# Antibody Fv design against a Parcubacteria ASCH domain-containing protein

This site on the ASCH domain-containing protein from the Parcubacteria group asks a binder to handle two kinds of chemistry at once. One part is crowded with flexible arginines and lysines, with acidic side chains nearby. The other presents nonpolar side chains among exposed backbone groups, which need hydrogen-bond partners once water is displaced.

Target sequence: MPNKAYTLRFSKVNRDSWNAIRLGAKKIETRAATVRYREIRAGDTLAFVCGRTRFKKRARRVRIFPTVASLLRTYRVTDINPYLSSAKELRAKYDSFSKYREKIRRHGLIAIELKE

Starting Fv: VH: EVQLQQSGPELVQPGASVKISCKTSGYDSSYLYIHWVKQSHGKSLEWIGGIFFGNGRTSYKQSFKDKATLTVDKSSSTAYMELNSLTSEDSAVYYCATRTGNYWGQGTLVTVSA VL: DILLTQSPAILSVSPGERVSFSCRASQSVIDNLHWFQQRINGSPRLLIEYATDLASGIPSRFSGSGSGTDFTLTINSVESEDIADYYCQQDRNNPSTFGSGTKLEIK

A model of the two together, with the target as the first chain:
């Protein structure tokens, strides 16, 4: 199948996560697995946008998890967010996003392993 | 792109400590994760641990937990590894590298001599 | 800890020959297996990431294959500059581990 391109936007308050992806410290991007993200497949191109700046990565592997607990059975917290070290901190980070607790409960999480 | 420049070779006595530097350039170091690797003469590579510049958090191989201390200085874009209580078994080349393995320092030879 | 077993320890071949390096993991690393070249007195150089993905700037004569526990690095036509030690590395599980290496010699 031909590879597709998707845009993942970051607010300015999340610029540190965007830069961590750009420089490889954050190996796994996660989002609530809403319809627009569930189409992403291995090999797809991802444009990471923060303000007026952007860079691209490719999706190496894509997985969907029903819960944060199931996500953390597969990935270390530091691979998802290198600033965090515990499940409690990660849940608090997700809770800081608008309606994200509900979105995760309803849709689960998509985890995207990244490569250049 | 990213460049990692390590401090020069060290000749030290048993029981001493040594602090190896790894200066990063080419990118904002605040978002780099640096790994440290040991290579004894004629032997394979051994992962020691890693450190994230962003918050200074560390991860260590258990066998190095009491041997090595990893730190970073964001203002100088430099990562450090301190090795304590040196013995002849610590004689090796030590490398710093980025988390992805794309960029490696040139290595720092540590020789522990009686 | 995941043990990576590289075989053989030494490969001795003529220029232009095809050569393959074996790396076997003590448990599945899926595709989190990377290959490095180290020339004498040099730093490790990433050749292949994620079992099959050629790293930036690496000549196309290098390729990688395998998944799970059995992995192969191949040079399809060996050149004199390929004289080096070759290592596999897994980073699926902490601690990350390296194989014992295979030395490539040119006759």
């Amino acid at each position: 199948m031909p590879n597709k391109a998707y845009t993942l936007r970051f607010s300015k308050v999340n610029r540190d996560s965007w830069n961590a992806i750009r420089l490889g410290a954050k190996k796994i991007e996660t989002r609530a697995a809403t319809v627009r993200y569930r189409e992403i497949r291995a090999g797809d191109t991802l444009a990471f946008v923060c303000g007026r700046t952007r860079f691209k990565k490719r999706a190496r592997r894509v997985r969907i998890f029903p819960t944060v607990a199931s996500l953390l059975r597969t990935y270390r917290v530091t691979d998802i967010n290198p600033y965090l070290s515990s499940a409690k901190e990660l849940r608090a980070k997700y809770d800081s996003f608008s309606k994200y607790r509900e979105k995760i409960r309803r849709h689960g999480l998509i985890a995207i392993e990244l490569k250049e | 792109e990213v460049q990692l420049q390590q401090s020069g070779p060290e000749l030290v006595q048993p029981g001493a400590s040594v602090k190896i530097s790894c200066k990063t350039s080419g990118y904002d170091s605040s978002y780099l994760y640096i790994h440290w690797v040991k290579q004894s003469h004629g032997k394979s590579l051994e992962w020691i641990g890693g450190i994230f510049f962003g918050n200074g958090r560390t991860s260590y191989k258990q066998s190095f937990k009491d041997k090595a201390t990893l730190t970073v200085d964001k203002s100088s874009s430099t990562a450090y590894m301190e090795l304590n209580s040196l013995t002849s078994e610590d004689s090796a080349v030590y490398y710093c590298a980025t988390r992805t393995g794309n960029y490696w320092g040139q290595g720092t030879l540590v020789t522990v001599s009686a | 800890d995941i043990l990576l077993t590289q075989s053989p320890a030494i490969l001795s071949v003529s220029p232009g020959e095809r050569v393959s390096f074996s790396c076997r993991a003590s448990q599945s690393v899926i595709d989190n297996l990377h290959w490095f070249q180290q020339r004498i007195n040099g730093s490790p150089r990433l050749l292949i990431e994620y079992a099959t993905d050629l790293a930036s700037g690496i000549p196309s004569r290098f390729s990688g294959s395998g998944s799970g526990t059995d992995f192969t690095l191949t040079i399809n036509s060996v050149e004199s500059e390929d004289i080096a030690d070759y290592y596999c590395q897994q980073d699926r599980n902490n601690p990350s581990t390296f194989g014992s290496g295979t030395k490539l010699e040119i006759k």

Every structure and binding outcome here is a computational estimate, and none has been measured. Numbering runs sequentially along each chain and follows no antibody scheme. Binder residues are marked VH or VL, and unmarked residues belong to the target.

Trial 1. The replacement VH Y33->P removes a CDR-H1 tyrosine that only grazes A25. According to the prediction, it makes the binder far worse at holding the target, and the starting design is kept. No reliable bound arrangement emerges. So light a contact does not explain the loss, but proline restricts the backbone and lacks an amide hydrogen, so it may distort the loop.

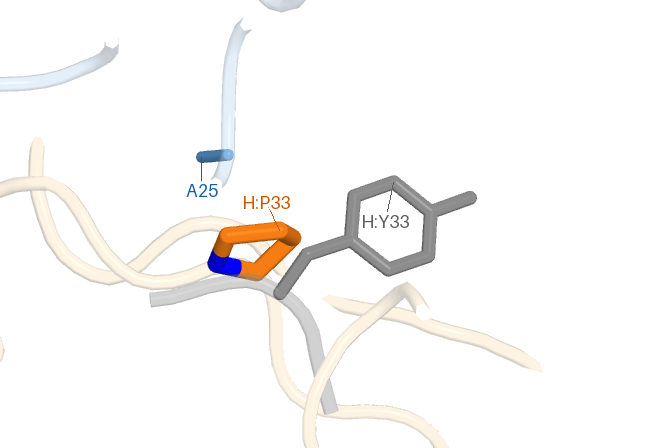
VH Y33->P beside target A25, with the old side chain in gray, the new one in orange and the target in blue. Dashes in these pictures mark polar contacts in a single prediction; the discussion ignores those that don't recur across predictions.

Trial 2. VH Y27->D, VH N55->F, VH R99->N and VL I30->A are made together. VH Y27 rests on L23, VH N55 lies against Y83 and hydrogen-bonds to its backbone, and VL I30 brushes R61 and R63. VH R99 binds the A25 backbone and forms a salt bridge with D79, close to the like charges of K27 and R76. The variant's affinity is estimated to be far lower than that of the starting design. It cannot be placed with confidence, and although lost packing and a lost salt bridge are plausible causes, no replacement can be singled out.

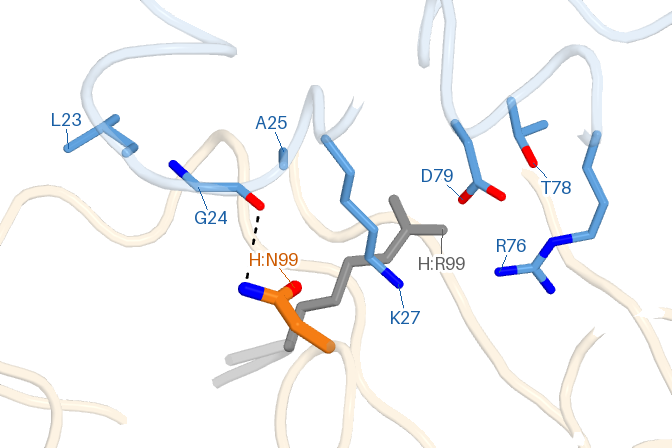
VH R99->N with target residues including A25, K27, R76 and D79.

Trial 3. VH F52->R puts a charge in CDR-H2 where a phenyl ring nestles against A25, P82 and Y83. This form of the binder is predicted to grip the target far less tightly and is set aside. Its position on the target is uncertain. Arginine probably suits this nonpolar patch poorly, since burying an unpaired charge is costly.

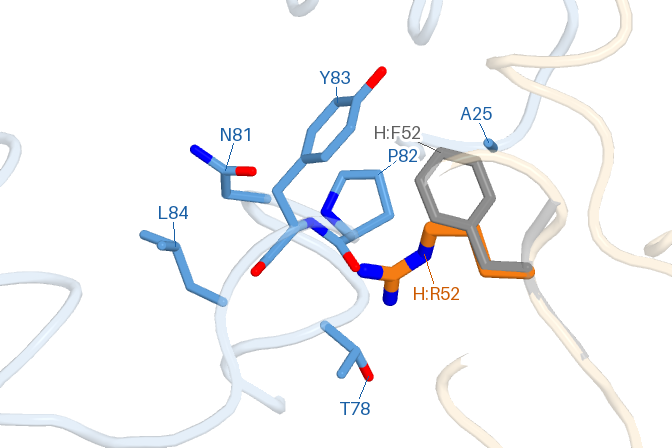
VH F52->R overlaid on the earlier design's pose, near target A25, P82 and Y83.

Trial 4. VL D31->F exchanges a CDR-L1 aspartate, salt-bridged to R60 and R61, for an aromatic ring. Predicted binding drops steeply, so the aspartate stays. The variant has no dependable docked structure. The likely reason for the drop is that a neutral ring cannot offset the charge of the adjacent arginines.

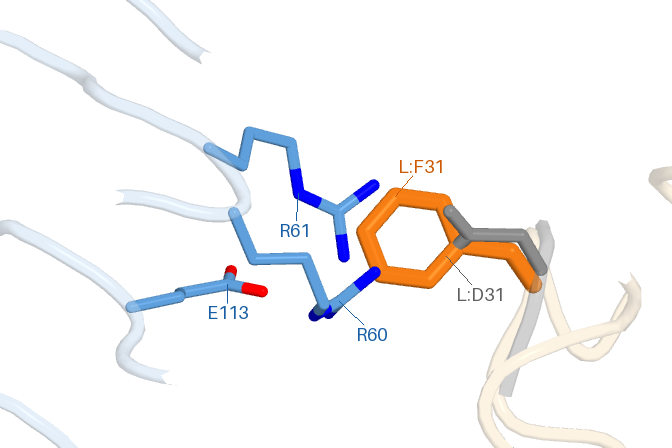
VL D31->F overlaid on the earlier design's pose, near target R60, R61 and E113.

Trial 5. VL Y50->L alters the CDR-L2 tyrosine that lies against R60. By the prediction, this leaves the binder much worse at holding the target, and it is not carried forward. The new contacts are unclear. A flat aromatic face can stack against arginine, and the smaller, branched leucine is probably a poor substitute.

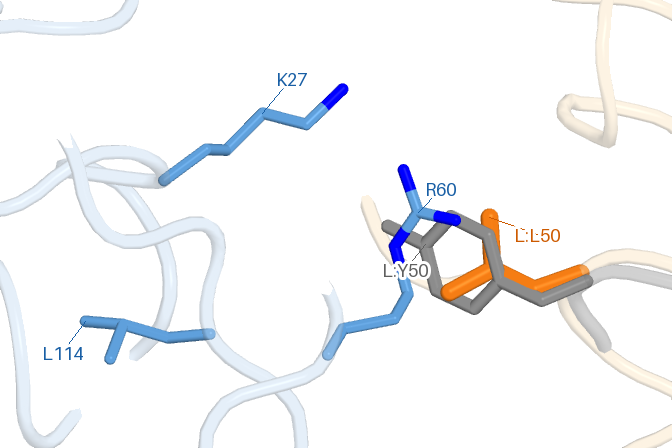
VL Y50->L overlaid on the earlier design's pose, near target K27, R60 and L114.

Trial 6. This trial combines VH Y27->A, VH S30->T, VH N55->Q and VL R92->S. Beforehand, VH Y27 covers L23, VH S30 skims Y83, VH N55 bonds to the Y83 backbone, and VL R92 sits near the like charge of R63. Estimated affinity falls far below that of the starting design, which remains the best design so far. No convincing complex is obtained. Any relief of repulsion may be outweighed by losses at L23 or Y83, but the effects cannot be separated.

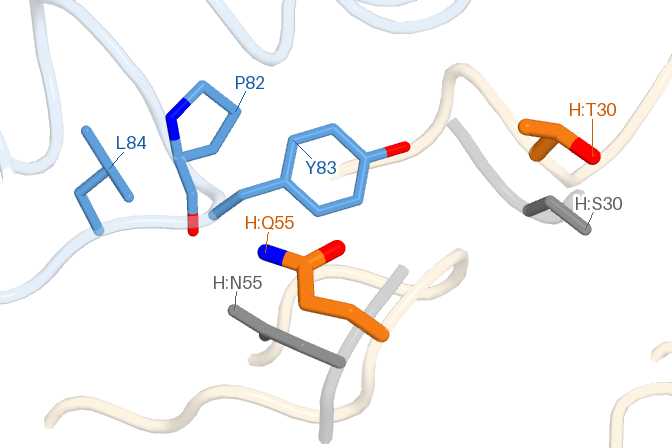
VH N55->Q and VH S30->T overlaid on the earlier design's pose, near target P82, Y83 and L84.

Trial 7. VH R57->N shortens a CDR-H2 arginine that hydrogen-bonds to S85 and the Y83 backbone and forms a salt bridge with E89. The asparagine form is predicted to grip the target more tightly and becomes the best design so far. VH N57 now hydrogen-bonds to the backbone of P82 and L84. A short amide has less motion to lose on binding, which may make these bonds worth more than the arginine's contacts.

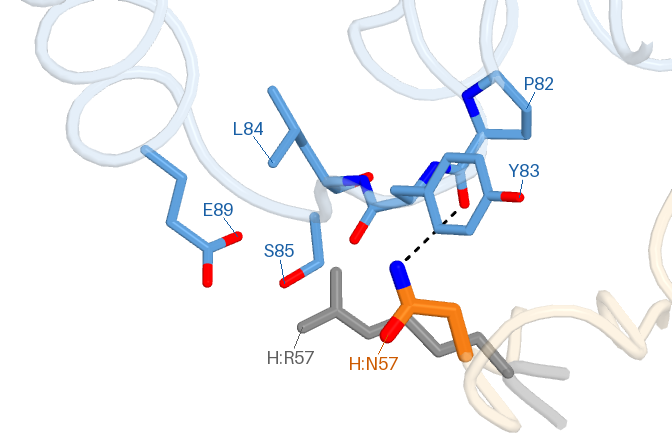
VH R57->N with target P82, Y83, L84, S85 and E89.

Trial 8. With VH N57 in place, VH G54->I adds a branched side chain where CDR-H2 just reaches Y83. Computed binding drops sharply, and the glycine is retained. The binder finds no well-defined position. Isoleucine may crowd the target loop, or the turn may need backbone angles that come easily only to glycine.

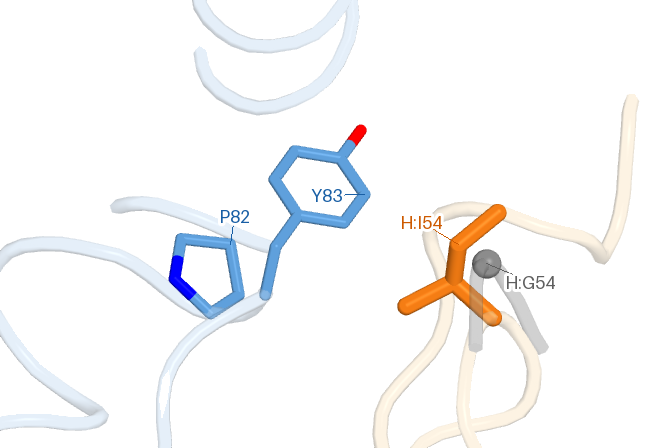
VH G54->I beside target P82 and Y83.

Trial 9. VH D28->G comes with VL I30->R, VL Y50->L and VL N93->G. VL Y50 leans on R60, while the others make marginal contact: VH D28 with L23, VL I30 with R61 and R63, and VL N93 with R76. The prediction has this set making the binder far worse at holding the target, so it is discarded. No trustworthy contacts are available. VL Y50->L was damaging alone in trial 5 and may suffice here, although an arginine facing R61 and R63 could add repulsion.

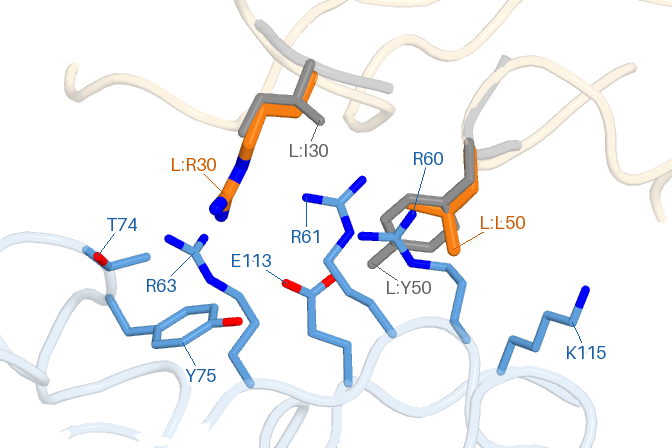
VL Y50->L and VL I30->R overlaid on the earlier design's pose, near target R60, R61 and R63.

Trial 10. The replacements are VH D28->E, VH Y31->F, VH F52->L and VL Y50->S. VH D28 grazes L23, and VH Y31 hydrogen-bonds to D16 while lying across D16, N19 and L23. VH F52 fits against A25, P82 and Y83, and VL Y50 against R60. Affinity is estimated to be far lower than that of the best design so far, which stands. The binding geometry is unresolved. Stripping a hydroxyl and two aromatic rings probably costs both hydrogen bonding and packing, though each replacement's share is unknown.

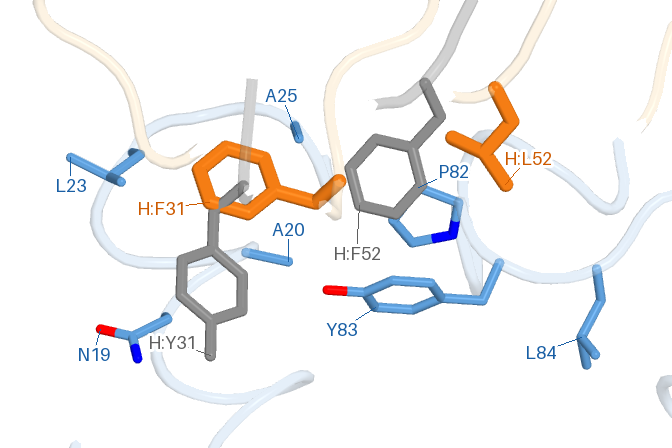
VH Y31->F and VH F52->L with target residues including N19, L23, A25, P82 and Y83.

Trial 11. VH Y33->M changes a tyrosine that, in the best design so far, rests against A25. The methionine form is expected to grip the target far less tightly and is not kept. VH M33 settles on P82 instead. Elsewhere, VH Y31 gains a hydrogen bond to N19, but VH R99 comes close to the like charge of K27 and VL D91 loses a salt bridge with R76. Together with the proline result, this suggests that the tyrosine helps organize the surrounding interface.

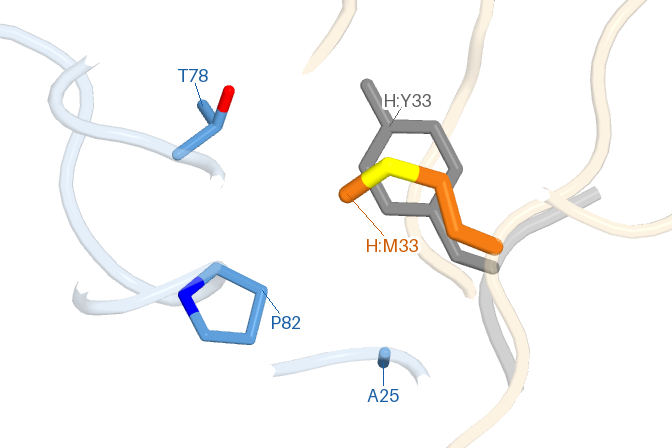
VH Y33->M with target A25, T78 and P82.

Trial 12. VH F52->Y adds a hydroxyl to the ring that meets A25, P82 and Y83. Given this replacement, modelled binding drops a long way, so phenylalanine stays. No clear binding mode is found. As arginine also fared badly, the patch seems to have little room for a longer side chain with a polar tip.

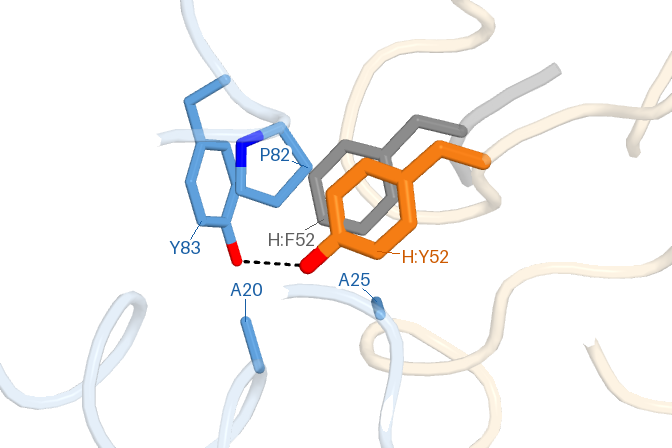
VH F52->Y with target A20, A25, P82 and Y83.

Trial 13. VH R99->K keeps a positive charge in CDR-H3 but changes its shape. At this stage the arginine hydrogen-bonds to the A25 and T78 backbones and the T78 side chain, pairs with D79, presses on K27 and lies near the positive R76. According to the prediction, lysine makes the binder better at holding the target, and it is carried forward. VH K99 keeps the backbone bonds and the salt bridge, fits against A25 and K27, and is no longer close to the charge of R76. Its compact ammonium group probably reaches D79 with less repulsion.

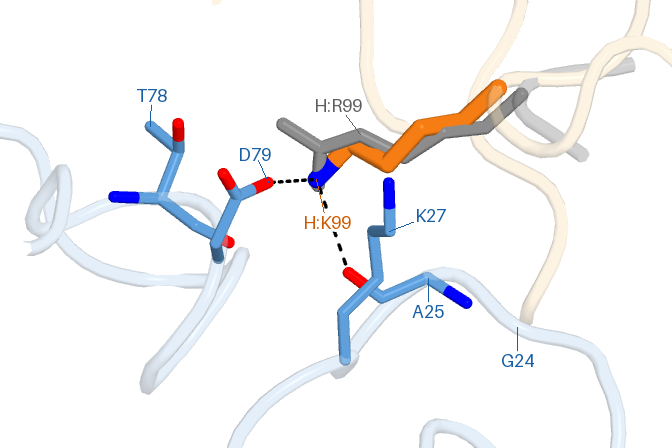
VH R99->K with target G24, A25, K27, T78 and D79.

Trial 14. VH G101->L and VH N102->K are joined by VL I30->E and VL N94->E. Neither VH residue has a lasting contact with the target, whereas VL I30 brushes R61 and R63 and VL N94 hydrogen-bonds to R76. The variant's affinity is estimated to be higher than that of the best design so far, and all four replacements are adopted. VL E30 forms a salt bridge with R63, VL E94 only skims R76, and the VH positions still make no consistent contact. The new salt bridge is a plausible source of the gain, but this trial does not isolate it.

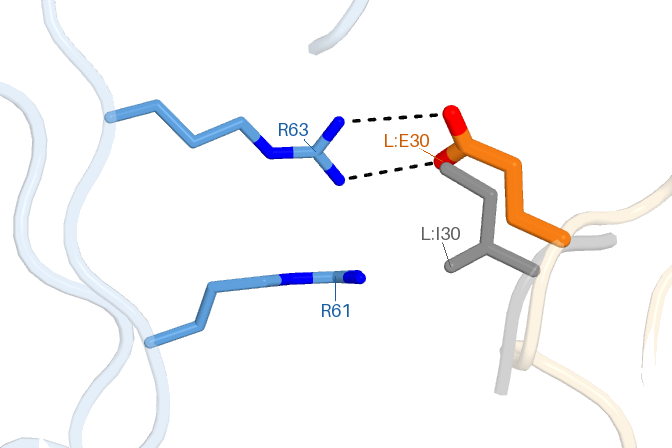
VL I30->E beside target R61 and R63.

Trial 15. VH Y31->R, VH L32->Y, VL Y50->M and VL R92->V are applied at once. VH Y31 bonds to D16 and covers N19 and L23, and VH L32 lightly meets L23. VL Y50 now hydrogen-bonds to K27 besides resting on R60, while VL R92 bonds to the R73 backbone and lies against T74. This form is predicted to grip the target much less tightly and is dropped. Its placement is too uncertain to interpret. Losing two tyrosines that both pack and hydrogen-bond is a likely cause, though the other replacements may contribute.

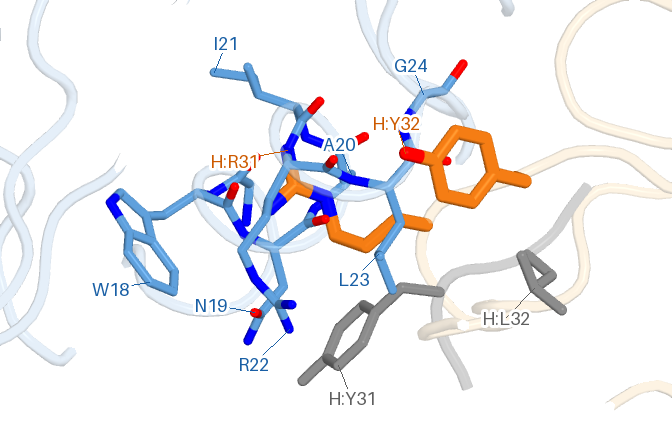
VH Y31->R and VH L32->Y overlaid on the earlier design's pose, along target S17 to G24.

Trial 16. VL D53->Y removes the CDR-L2 carboxylate that pairs with K115. Predicted binding drops, and the aspartate is kept. VL Y53 lies against R60 and K115 without the salt bridge. VH N57 also trades its backbone bond with L84 for one with Y83, and VL R92 loses its bond to the R73 backbone. The added packing apparently fails to repay the lost polar interactions.

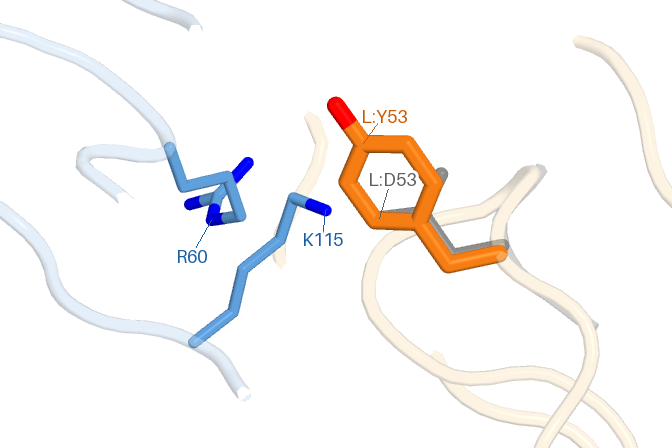
VL D53->Y beside target R60 and K115.

Trial 17. VL E30->D takes one methylene out of the glutamate that forms a salt bridge with R63. In the prediction, this makes the binder worse at holding the target, so glutamate remains. VL D30 scarcely reaches R63, and the salt bridge is gone. With the charge unchanged, side-chain length is the likely explanation.

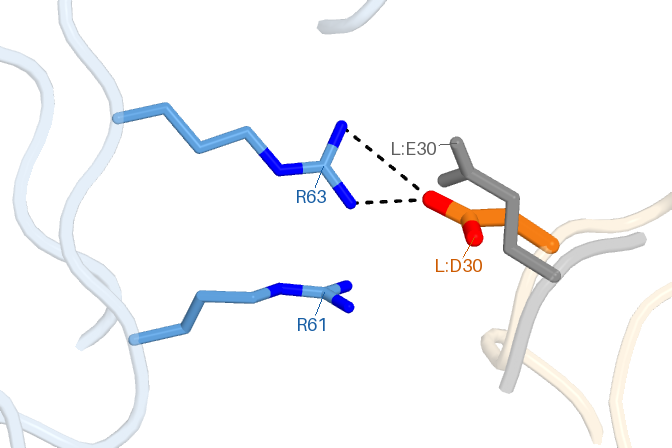
VL E30->D beside target R61 and R63.

The best design overall comes from trial 14 and carries VH R57->N, VH R99->K, VH G101->L, VH N102->K, VL I30->E and VL N94->E. It is predicted to bind far better than the starting design, and its interface is modelled with confidence.

Final Fv: VH: EVQLQQSGPELVQPGASVKISCKTSGYDSSYLYIHWVKQSHGKSLEWIGGIFFGNGNTSYKQSFKDKATLTVDKSSSTAYMELNSLTSEDSAVYYCATKTLKYWGQGTLVTVSA VL: DILLTQSPAILSVSPGERVSFSCRASQSVEDNLHWFQQRINGSPRLLIEYATDLASGIPSRFSGSGSGTDFTLTINSVESEDIADYYCQQDRNEPSTFGSGTKLEIK

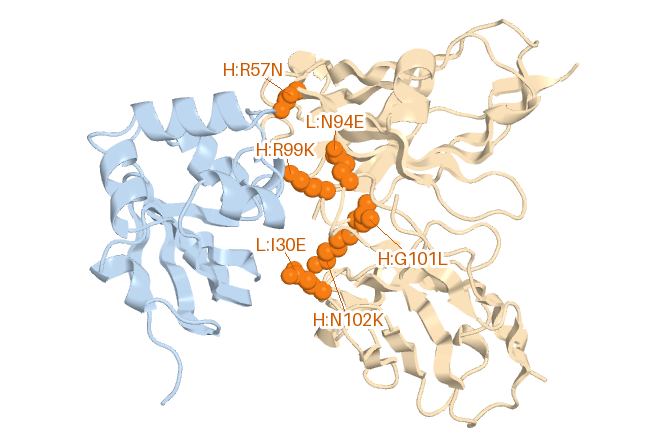
The whole final complex, with the target in pale blue, the binder in pale orange and the side chains that differ from the start as orange spheres.

On the basic part of the site, the predictions favor acids that can reach their partners: VL E30 for R63, VL D31 for R60 and R61, and VL D53 for K115. They also favor tyrosine at VL 50, against R60 and K27. VL D91 pairs with K27 and R76, and VL R92 contacts R73 and T74, although neither is tested alone.

Across the rest of the site, they favor a plain phenyl ring at VH 52, a short amide at VH 57 for the P82 and L84 backbone, and lysine at VH 99 for D79 and the nearby backbone. VH Y33 and VH G54 appear worth preserving despite their modest contacts. VH Y27 and VH Y31 cover the helix around L23 and VH N55 holds Y83, but these are changed only in combinations.

The predictions argue against trading a paired acid for an aromatic ring, shortening VL E30, removing the ring at VH 33 or VL 50, adding a polar tip at VH 52, or adding bulk at VH 54. Even between similar residues, they favor the one whose length and shape fit the local partner.